Redesigning a minibinder for a TorD-family chaperone

Target, a cytoplasmic chaperone TorD family protein from Ferroglobus (possibly one domain of it): MKRQKIFKLFSLIFSFPTEETINEMRKLVEEIPEYSHVVEELTKMSLKDLQTEYTRLFVSSYPTLKCHPYESFYREGLVYGESTVEVREIYESRGLKYTYLSEPPDHVSVELEFLALTDDQEFFNRMKEWIFKFTERVKKHSKVYDLAAEELEKIFEGKE
Starting binder, a minibinder of 93 residues: EFEEEEEELRKYRKKFLKAKIKIYALAGRRRFTREGDDEDEEEEEEVRAEYKELEKEDQFLHEKIQRLFKYFEKNGISPEEFEKIFDEAIKEI

The predicted pose of the binder on its target:
């Protein structure tokens, strides 16, 4: 479905950028060209510069992260909270087993990937409860990810 | 002045980012599996073991970077100056 492809694109956008994720974004946007401007903005810079910006915003920054990408942070003020467990249980209730490899299950990119696989409306509504706090921080701290945050907001406002 | 510490920060940040890239490459495999997919369990164990080793290295490197952050802060380097040094280290990979 088109909406599921949009969720997959934004899962990739908010994942650590690599040659593979950039290639996947470019292929995927051919099927949803209304988002080509977001991918174009992200790829104006070198991969190393994009990785630098991603890292600054979402991975490691002093004294604290600019844009914590975890549901538990926005609900509970900490990483690996009750939300982390709840989200994993929701995935399992839908027959999906999440293997923790790089990010906790409540990372924005993982939650978006779940929506890409399931298009689960109840989980979409769960994400609406915190996602605008996340996008607000992204728009405040990054000109590179500003467009991605704006488009993500429109998706969750119901403006596809 | 801070040249030795800047070079050390650069060194650890390069290693940290390389470890992160490998971790994210492993994560680029399927994060979700369907219930009852037995063949994926064997592959997942190999990936999980490899990830666990990289995660230990990543945690070690993160601690080293945080120690350097505190050193620079203690010596009056502004957050903006520190971010600049840190970002320059990333570009050298």
């Amino acid at each position: 479905m088109k909406r599921q492809k949009i969720f997959k694109l934004f899962s990739l956008i908010f994942s650590f950028p690599t040659e593979e994720t950039i290639n996947e974004m470019r292929k995927l946007v051919e099927e949803i060209p209304e988002y080509s401007h977001v991918v174009e903005e992200l790829t104006k810079m070198s991969l190393k510069d994009l990785q630098t910006e991603y890292t600054r915003l979402f991975v490691s920054s002093y004294p604290t992260l600019k844009c914590h990408p975890y549901e538990s942070f926005y609900r509970e003020g900490l990483v690996y909270g009750e939300s982390t467990v709840e989200v994993r249980e929701i995935y399992e209730s839908r027959g999906l087993k999440y293997t923790y490899l790089s990010e906790p299950p409540d990372h924005v990119s993982v939650e978006l990937e779940f929506l890409a696989l399931t298009d689960d409306q109840e989980f979409f509504n769960r994400m609406k409860e915190w996602i605008f706090k996340f996008t607000e921080r992204v728009k405040k701290h990054s000109k590179v990810y500003d467009l991605a945050a704006e488009e993500l907001e429109k998706i969750f406002e119901g403006k596809e | 002045e801070f040249e030795e510490e800047e070079e050390e920060l650069r060194k650890y940040r390069k290693k940290f980012l390389k470890a992160k890239i490998k971790i994210y490459a492993l994560a680029g495999r399927r994060r979700f599996t369907r219930e009852g997919d037995d063949e994926d369990e064997e592959e997942e164990e190999e990936v999980r073991a490899e990830y666990k080793e990289l995660e230990k290295e990543d945690q070690f490197l993160h601690e080293k970077i945080q120690r350097l952050f505190k050193y620079f802060e203690k010596n009056g380097i502004s957050p903006e100056e520190f971010e600049k040094i840190f970002d320059e280290a990333i570009k050298e990979i």

Proteins of this family typically help molybdenum enzymes mature. The site combined a greasy pocket (Tyr91, Leu96, Tyr98, Val110, Phe114, Leu117), an exposed strand edge at Leu96 to Tyr98, the loop from Thr99 to Glu103, and a patch around Phe16, Thr55, Val59 and Tyr62. In the starting binder, Phe32 filled the pocket and Arg31 beside it formed a salt bridge with the target's Glu113. Helix 1 lay over Phe16 and Ser102, helix 2 reached Leu101 and Tyr62, and helix 3 reached Tyr62 and Lys66.

Every structure and every verdict on binding here came from computational prediction; nothing was measured. Each variant was compared with the working design, meaning the best one so far.

1. The first variant carried isoleucine in place of Phe82, on helix 3. It was predicted to boost binding and became the working design. Both side chains rested on the target's Tyr62, so a smaller nonpolar group apparently sufficed there. Asp87 of the binder also gained a contact with the target's Arg56.

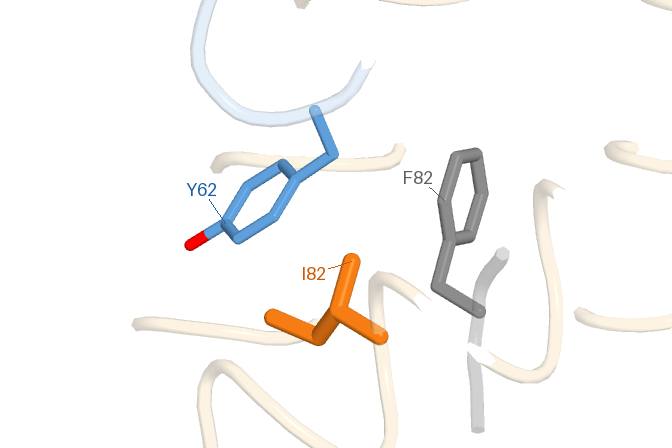
Isoleucine (orange) in place of the binder's Phe82 (gray), with the target's Tyr62 in blue. Each close-up shows one of several predicted models, with close polar atoms joined by dashes; the description keeps to bonds found in a majority of the models.

2. Next came valine in place of Ile23, on helix 1, together with phenylalanine in place of Tyr51, on helix 2. The pair was computed to be unfavorable and was dropped. Ile23 had touched the target's Ser102, while Tyr51 had hydrogen-bonded to the backbone of Leu101 and covered Leu101 and Ser102. The prediction no longer placed either new side chain with confidence, so this variant alone could not say which substitution hurt.

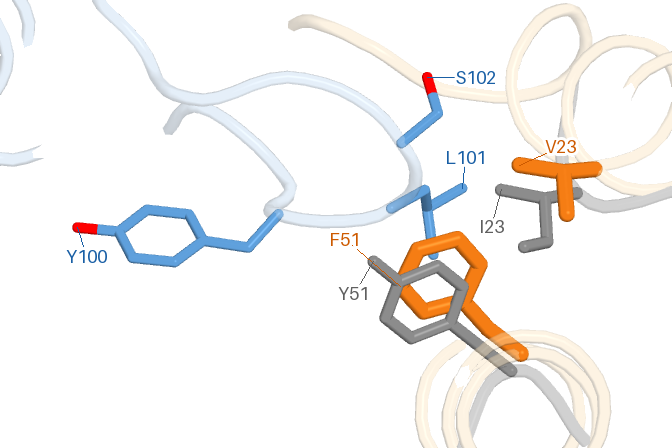
Phenylalanine in place of Tyr51 and valine in place of Ile23, near the target's Tyr100, Leu101 and Ser102.

3. The third variant had only valine in place of Ile23. Binding was again predicted to diminish, and the working design stood. Valine still touched the target's Ser102, though Glu44 of the binder lost its contact with Thr99. The loss of one carbon's worth of nonpolar surface may have mattered, but the contacts gave no clear explanation.

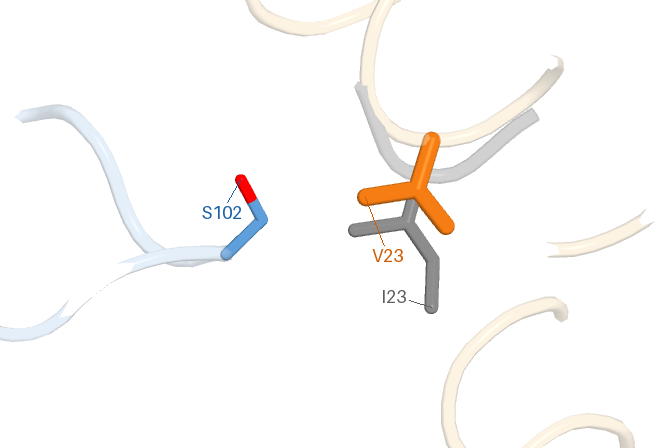
Valine in place of the binder's Ile23, beside the target's Ser102.

4. Two substitutions followed: tyrosine in place of Ile21, on helix 1, and isoleucine in place of Thr33, on strand 1. Together they were computed to be favorable, and both were carried forward. Tyr21 kept the contact with the target's Phe16 and added a hydrogen bond to Thr55. Ile33 kept the backbone pairing with Lys97 and newly covered Lys97 and Thr99. More nonpolar contact plus a new polar one plausibly helped, but the two were not tested apart.

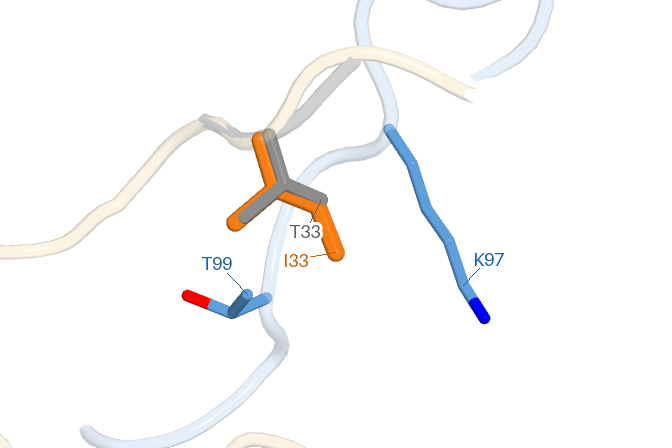
Isoleucine in place of the binder's Thr33, near the target's Lys97 and Thr99.

5. Phenylalanine then took the place of Arg13, on helix 1. This was predicted to diminish binding and was not kept. Arg13 had hydrogen-bonded to both the side chain and the backbone of the target's Ser60; Phe13 held no lasting contact. The likely reason is that phenylalanine's side chain cannot form those hydrogen bonds.

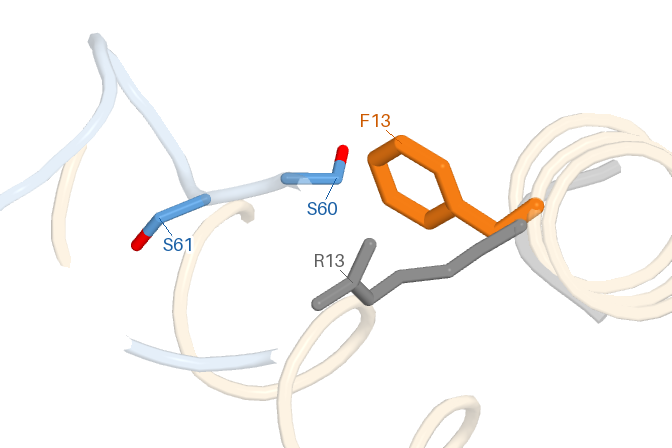
Phenylalanine in place of the binder's Arg13, near the target's Ser60 and Ser61.

6. With arginine in place of Glu35, in the loop after strand 1, predicted binding held level, and the working design was left alone. Position 35 met the target's Gly95 through a backbone-to-backbone hydrogen bond, which survived. Reversing the side chain's charge probably mattered little because the backbone made the contact.

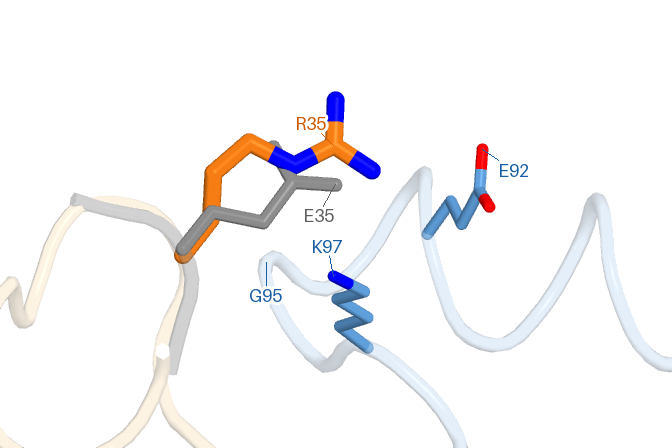
Arginine in place of the binder's Glu35, near the target's Glu92, Gly95 and Lys97.

7. The next variant paired phenylalanine in place of Tyr24, on helix 1, with tyrosine in place of Glu83, on helix 3. It was computed to be unfavorable and was set aside. Phe24 still covered the target's Phe16 and Val59 but lost the hydrogen bond to Glu103 and the contact with Ser102. Tyr83 gave up a salt bridge with Lys66 for only marginal contact. Lost polar partners are a reasonable suspect, though the two losses could not be weighed separately.

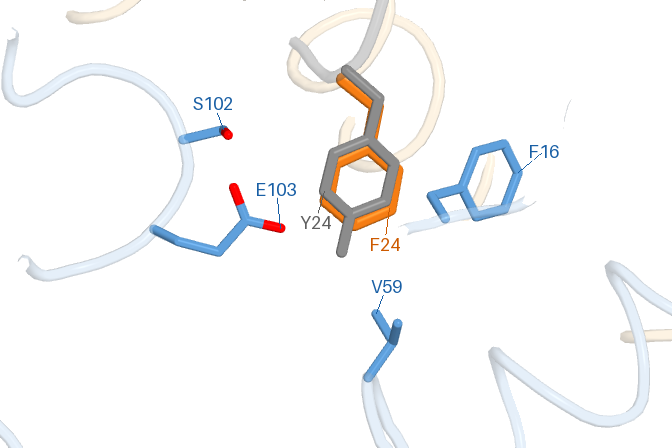
Phenylalanine in place of the binder's Tyr24, near the target's Phe16, Val59, Ser102 and Glu103.

8. Leucine in place of Phe32, on strand 1, was tried with asparagine in place of Gln59, on helix 2. The pair was predicted to boost binding and entered the working design. Leu32 stayed in the pocket against Tyr91, Tyr98, Val110, Phe114 and Leu117, losing only Leu96, and its backbone hydrogen-bonded to Glu113. Position 59 had no lasting contact before or after. A smaller nonpolar side chain evidently still suited the pocket, but the gain belongs to the pair.

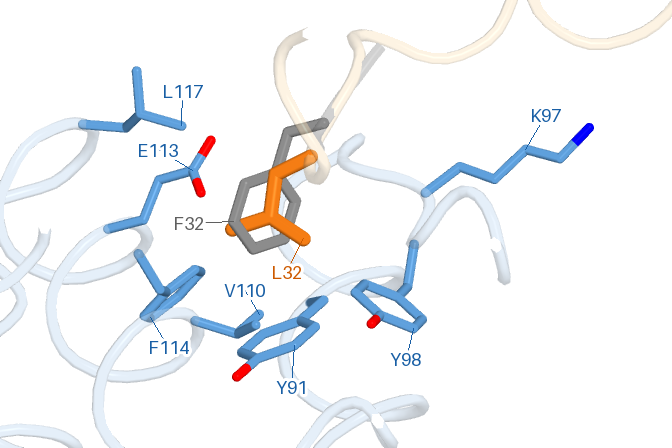
Leucine in place of the binder's Phe32, among the target's Tyr91, Lys97, Tyr98, Val110, Glu113, Phe114 and Leu117.

9. Glutamate was then placed at two positions, in place of Arg30, in the loop before strand 1, and in place of Lys91, on helix 3. Binding was predicted to diminish, and neither was kept. Position 30 lay at the fringe of the target's Thr99 and Glu113, where a negative charge would probably be unwelcome beside Glu113. Position 91 kept its backbone hydrogen bond to Lys48. The shares of the two remained unknown.

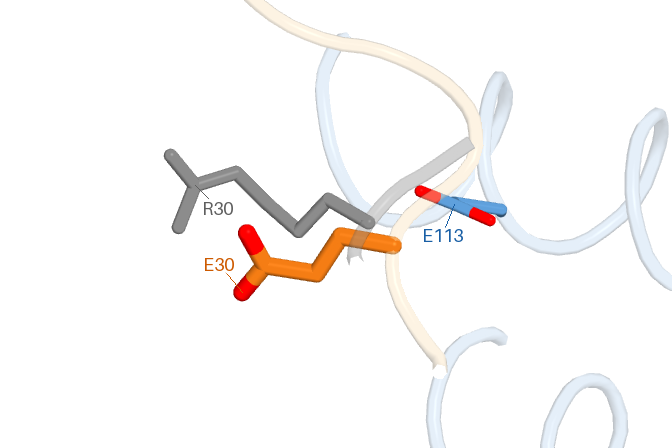
Glutamate in place of the binder's Arg30, near the target's Glu113.

10. In this variant lysine stood in place of Ile33, on strand 1, and methionine in place of Ile82, on helix 3. The combination was computed to be unfavorable, so both isoleucines stayed. Lys33 kept the backbone pairing with the target's Lys97 and the contact with Thr99, and Met82 still touched Tyr62. Placing one lysine near another may have cost something, but the substitutions were not separated.

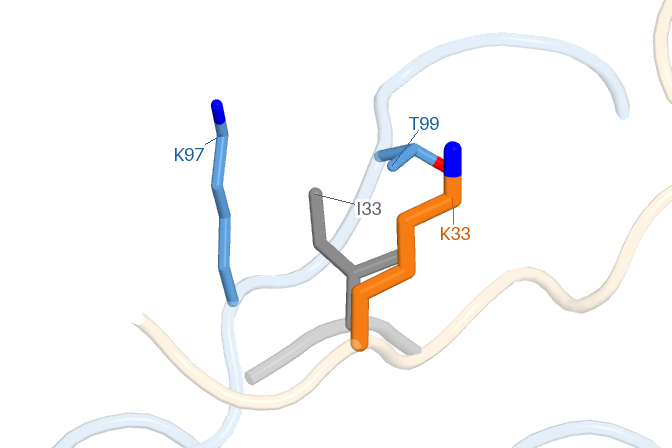
Lysine in place of the binder's Ile33, near the target's Lys97 and Thr99.

11. Position 51, on helix 2, came up again, now with isoleucine in place of Tyr51 and nothing else altered. The substitution was predicted to boost binding and was adopted. Tyr51 had hydrogen-bonded to the backbone of the target's Tyr100 and touched Leu101; Ile51 rested on Tyr100 instead. Nonpolar contact with that aromatic residue may have made up for the lost hydrogen bond.

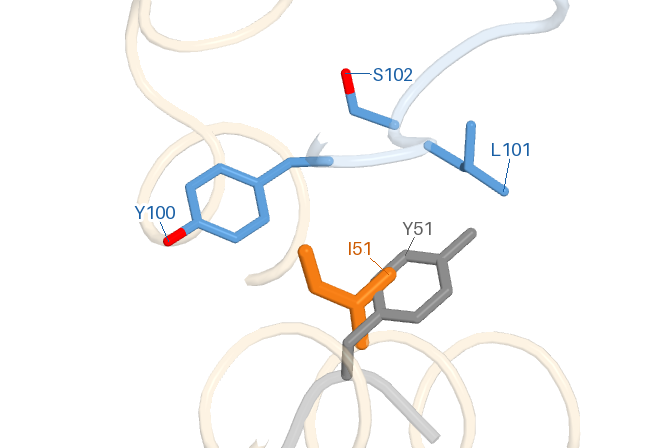
Isoleucine in place of the binder's Tyr51, near the target's Tyr100, Leu101 and Ser102.

12. Tyrosine in place of Ala25, on helix 1, was joined by valine in place of Phe69, on helix 2. The two were computed to be favorable together and were carried forward. Ala25 had made no lasting contact, whereas Tyr25 covered the target's Phe16 and Thr18 and hydrogen-bonded to Gln51. Val69 kept the contact with Tyr62. The new tyrosine contacts offer a plausible reason, without proving that position 25 did the work.

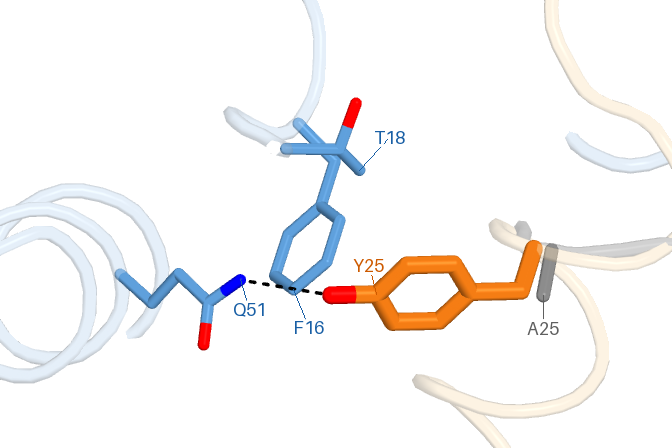
Tyrosine in place of the binder's Ala25, near the target's Phe16, Thr18 and Gln51.

13. Serine in place of Phe86, on helix 3, was predicted to diminish binding, and the phenylalanine was retained. Phe86 had covered the target's Ser61 and Tyr62, while Ser86 made only glancing contact. The small polar side chain probably gave up useful nonpolar surface. Arg13 also lost its hydrogen bond to the backbone of Ser60.

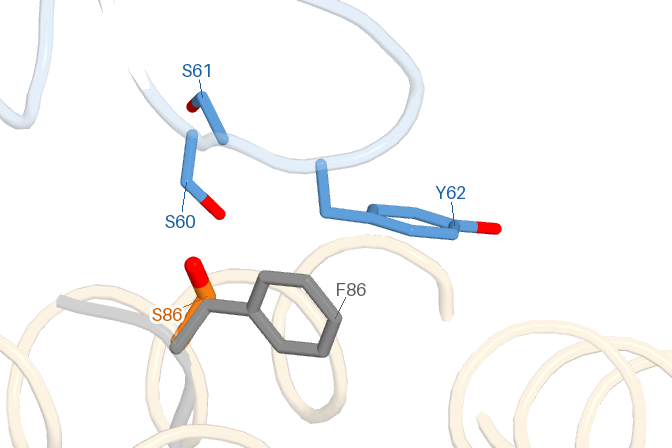
Serine in place of the binder's Phe86, near the target's Ser60, Ser61 and Tyr62.

14. The same serine in place of Phe86 returned, accompanied by asparagine in place of Pro79, also on helix 3. This time predicted binding was essentially unchanged, and the working design stayed put. Ser86 now hydrogen-bonded to the backbone of the target's Tyr62, and Asn79 touched Pro63. Those contacts may have offset the loss of the phenylalanine, but asparagine was never tested alone.

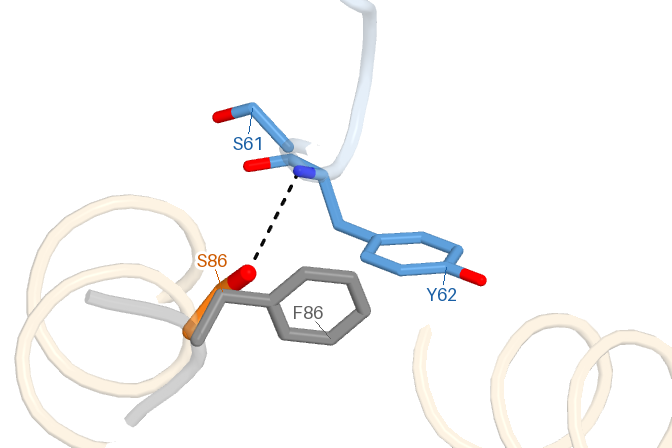
Serine in place of the binder's Phe86, alongside the target's Ser61 and Tyr62.

15. Lysine in place of His62, on helix 2, was predicted to leave binding as it was, and it was not adopted. Neither side chain had a lasting contact with the target, which fits the flat result.

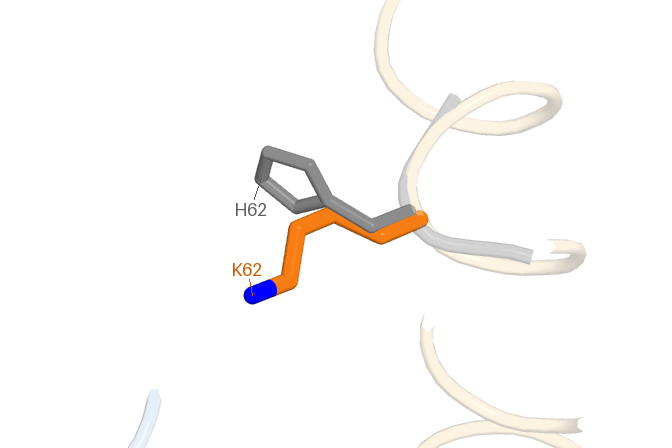
Lysine in place of the binder's His62, with no target residue close enough to be drawn.

16. That lysine was tried again along with leucine in place of Val47, also on helix 2. Predicted binding did not move, and the working design remained. Val47 had touched the target's Tyr100; Leu47 did not do so steadily. Ala27 and Arg31 of the binder picked up contacts with Tyr100, which may have compensated.

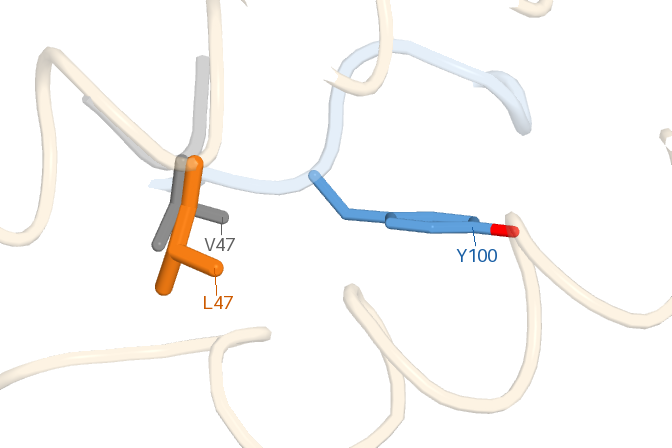
Leucine in place of the binder's Val47, near the target's Tyr100.

17. Alanine in place of Lys91, on helix 3, was computed to be neutral, and the lysine stayed. The hydrogen bond to the target's Lys48 came from the binder's backbone and persisted, so the side chain appeared dispensable.

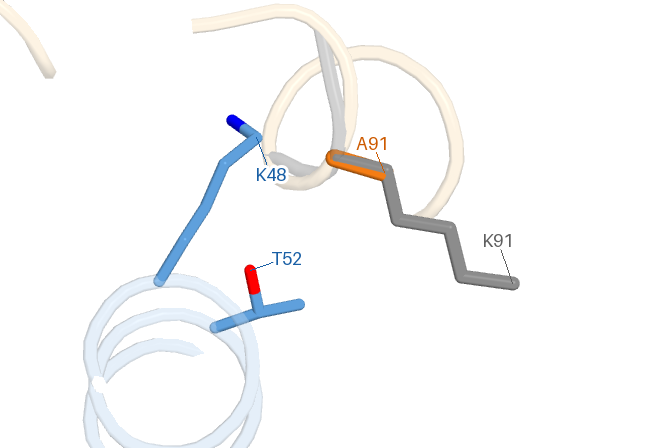
Alanine in place of the binder's Lys91, near the target's Lys48 and Thr52.

18. Glutamine in place of Leu17, on helix 1, was combined with serine in place of Glu39, in the loop after strand 1. The pair was predicted to diminish binding and was rejected. Gln17 actually touched the target's Thr55 more firmly than Leu17 had, and position 39 had no lasting contact either way. Tyr21 lost its contact with Thr55, and Glu44 and Val47 lost theirs with Tyr100, but why remained unclear.

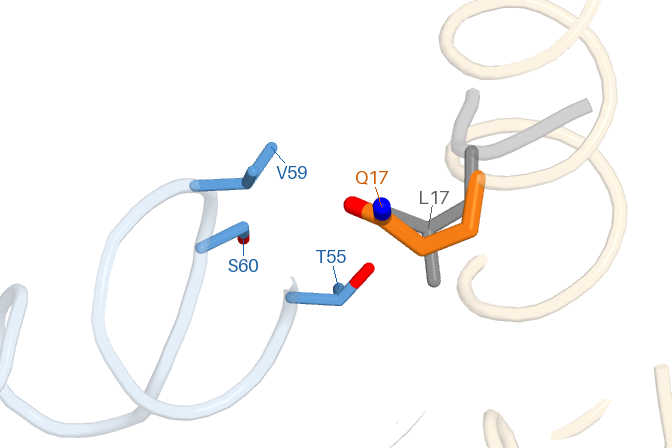
Glutamine in place of the binder's Leu17, near the target's Thr55, Val59 and Ser60.

The best design overall was the working design set by the twelfth variant, predicted to bind far better than the start: EFEEEEEELRKYRKKFLKAKYKIYYLAGRRRLIREGDDEDEEEEEEVRAEIKELEKEDNFLHEKIQRLVKYFEKNGISPEEIEKIFDEAIKEI

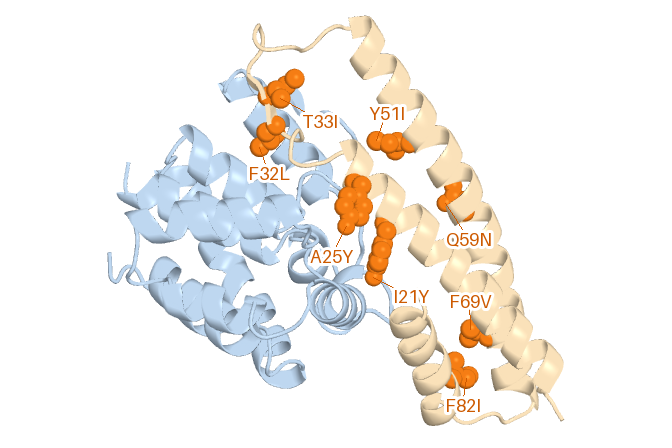
The whole final complex, target pale blue and binder pale orange, with side chains that differ from the start as orange spheres.

What, then, does this target want from a binder? The predictions favor a compact nonpolar side chain at position 32 for the pocket, with Arg31 beside it reaching Glu113, Ser15 and Ser109; Arg31 itself was never varied. Along the strand edge, backbone pairing at 33 and 35 carried much of the contact. Isoleucine looked suitable at 33, while 35 tolerated either charge.

On helix 1, the predictions favor Arg13 for Ser60 and isoleucine over valine at 23. Tyrosines at 21, 24 and 25 offer both aromatic surface and hydrogen bonds around Phe16, Thr55, Gln51 and Glu103, though each was tested only in a pair. Isoleucine at 51 suits Tyr100. Around Tyr62, modest nonpolar side chains served at 82 and, in a pair, at 69, while Phe86 was best left alone unless a neighbor could compensate. Glu83 offers a salt bridge to Lys66.

The predictions advise against removing the hydrogen-bonding side chain at 13. With less certainty, because the substitutions came in pairs, they also caution against negative charge near Glu113, a lysine at 33 beside Lys97, and the loss of polar partners at 24 and 83. Positions 62 and 91 appear free to vary, although glutamate at 91 remains in doubt.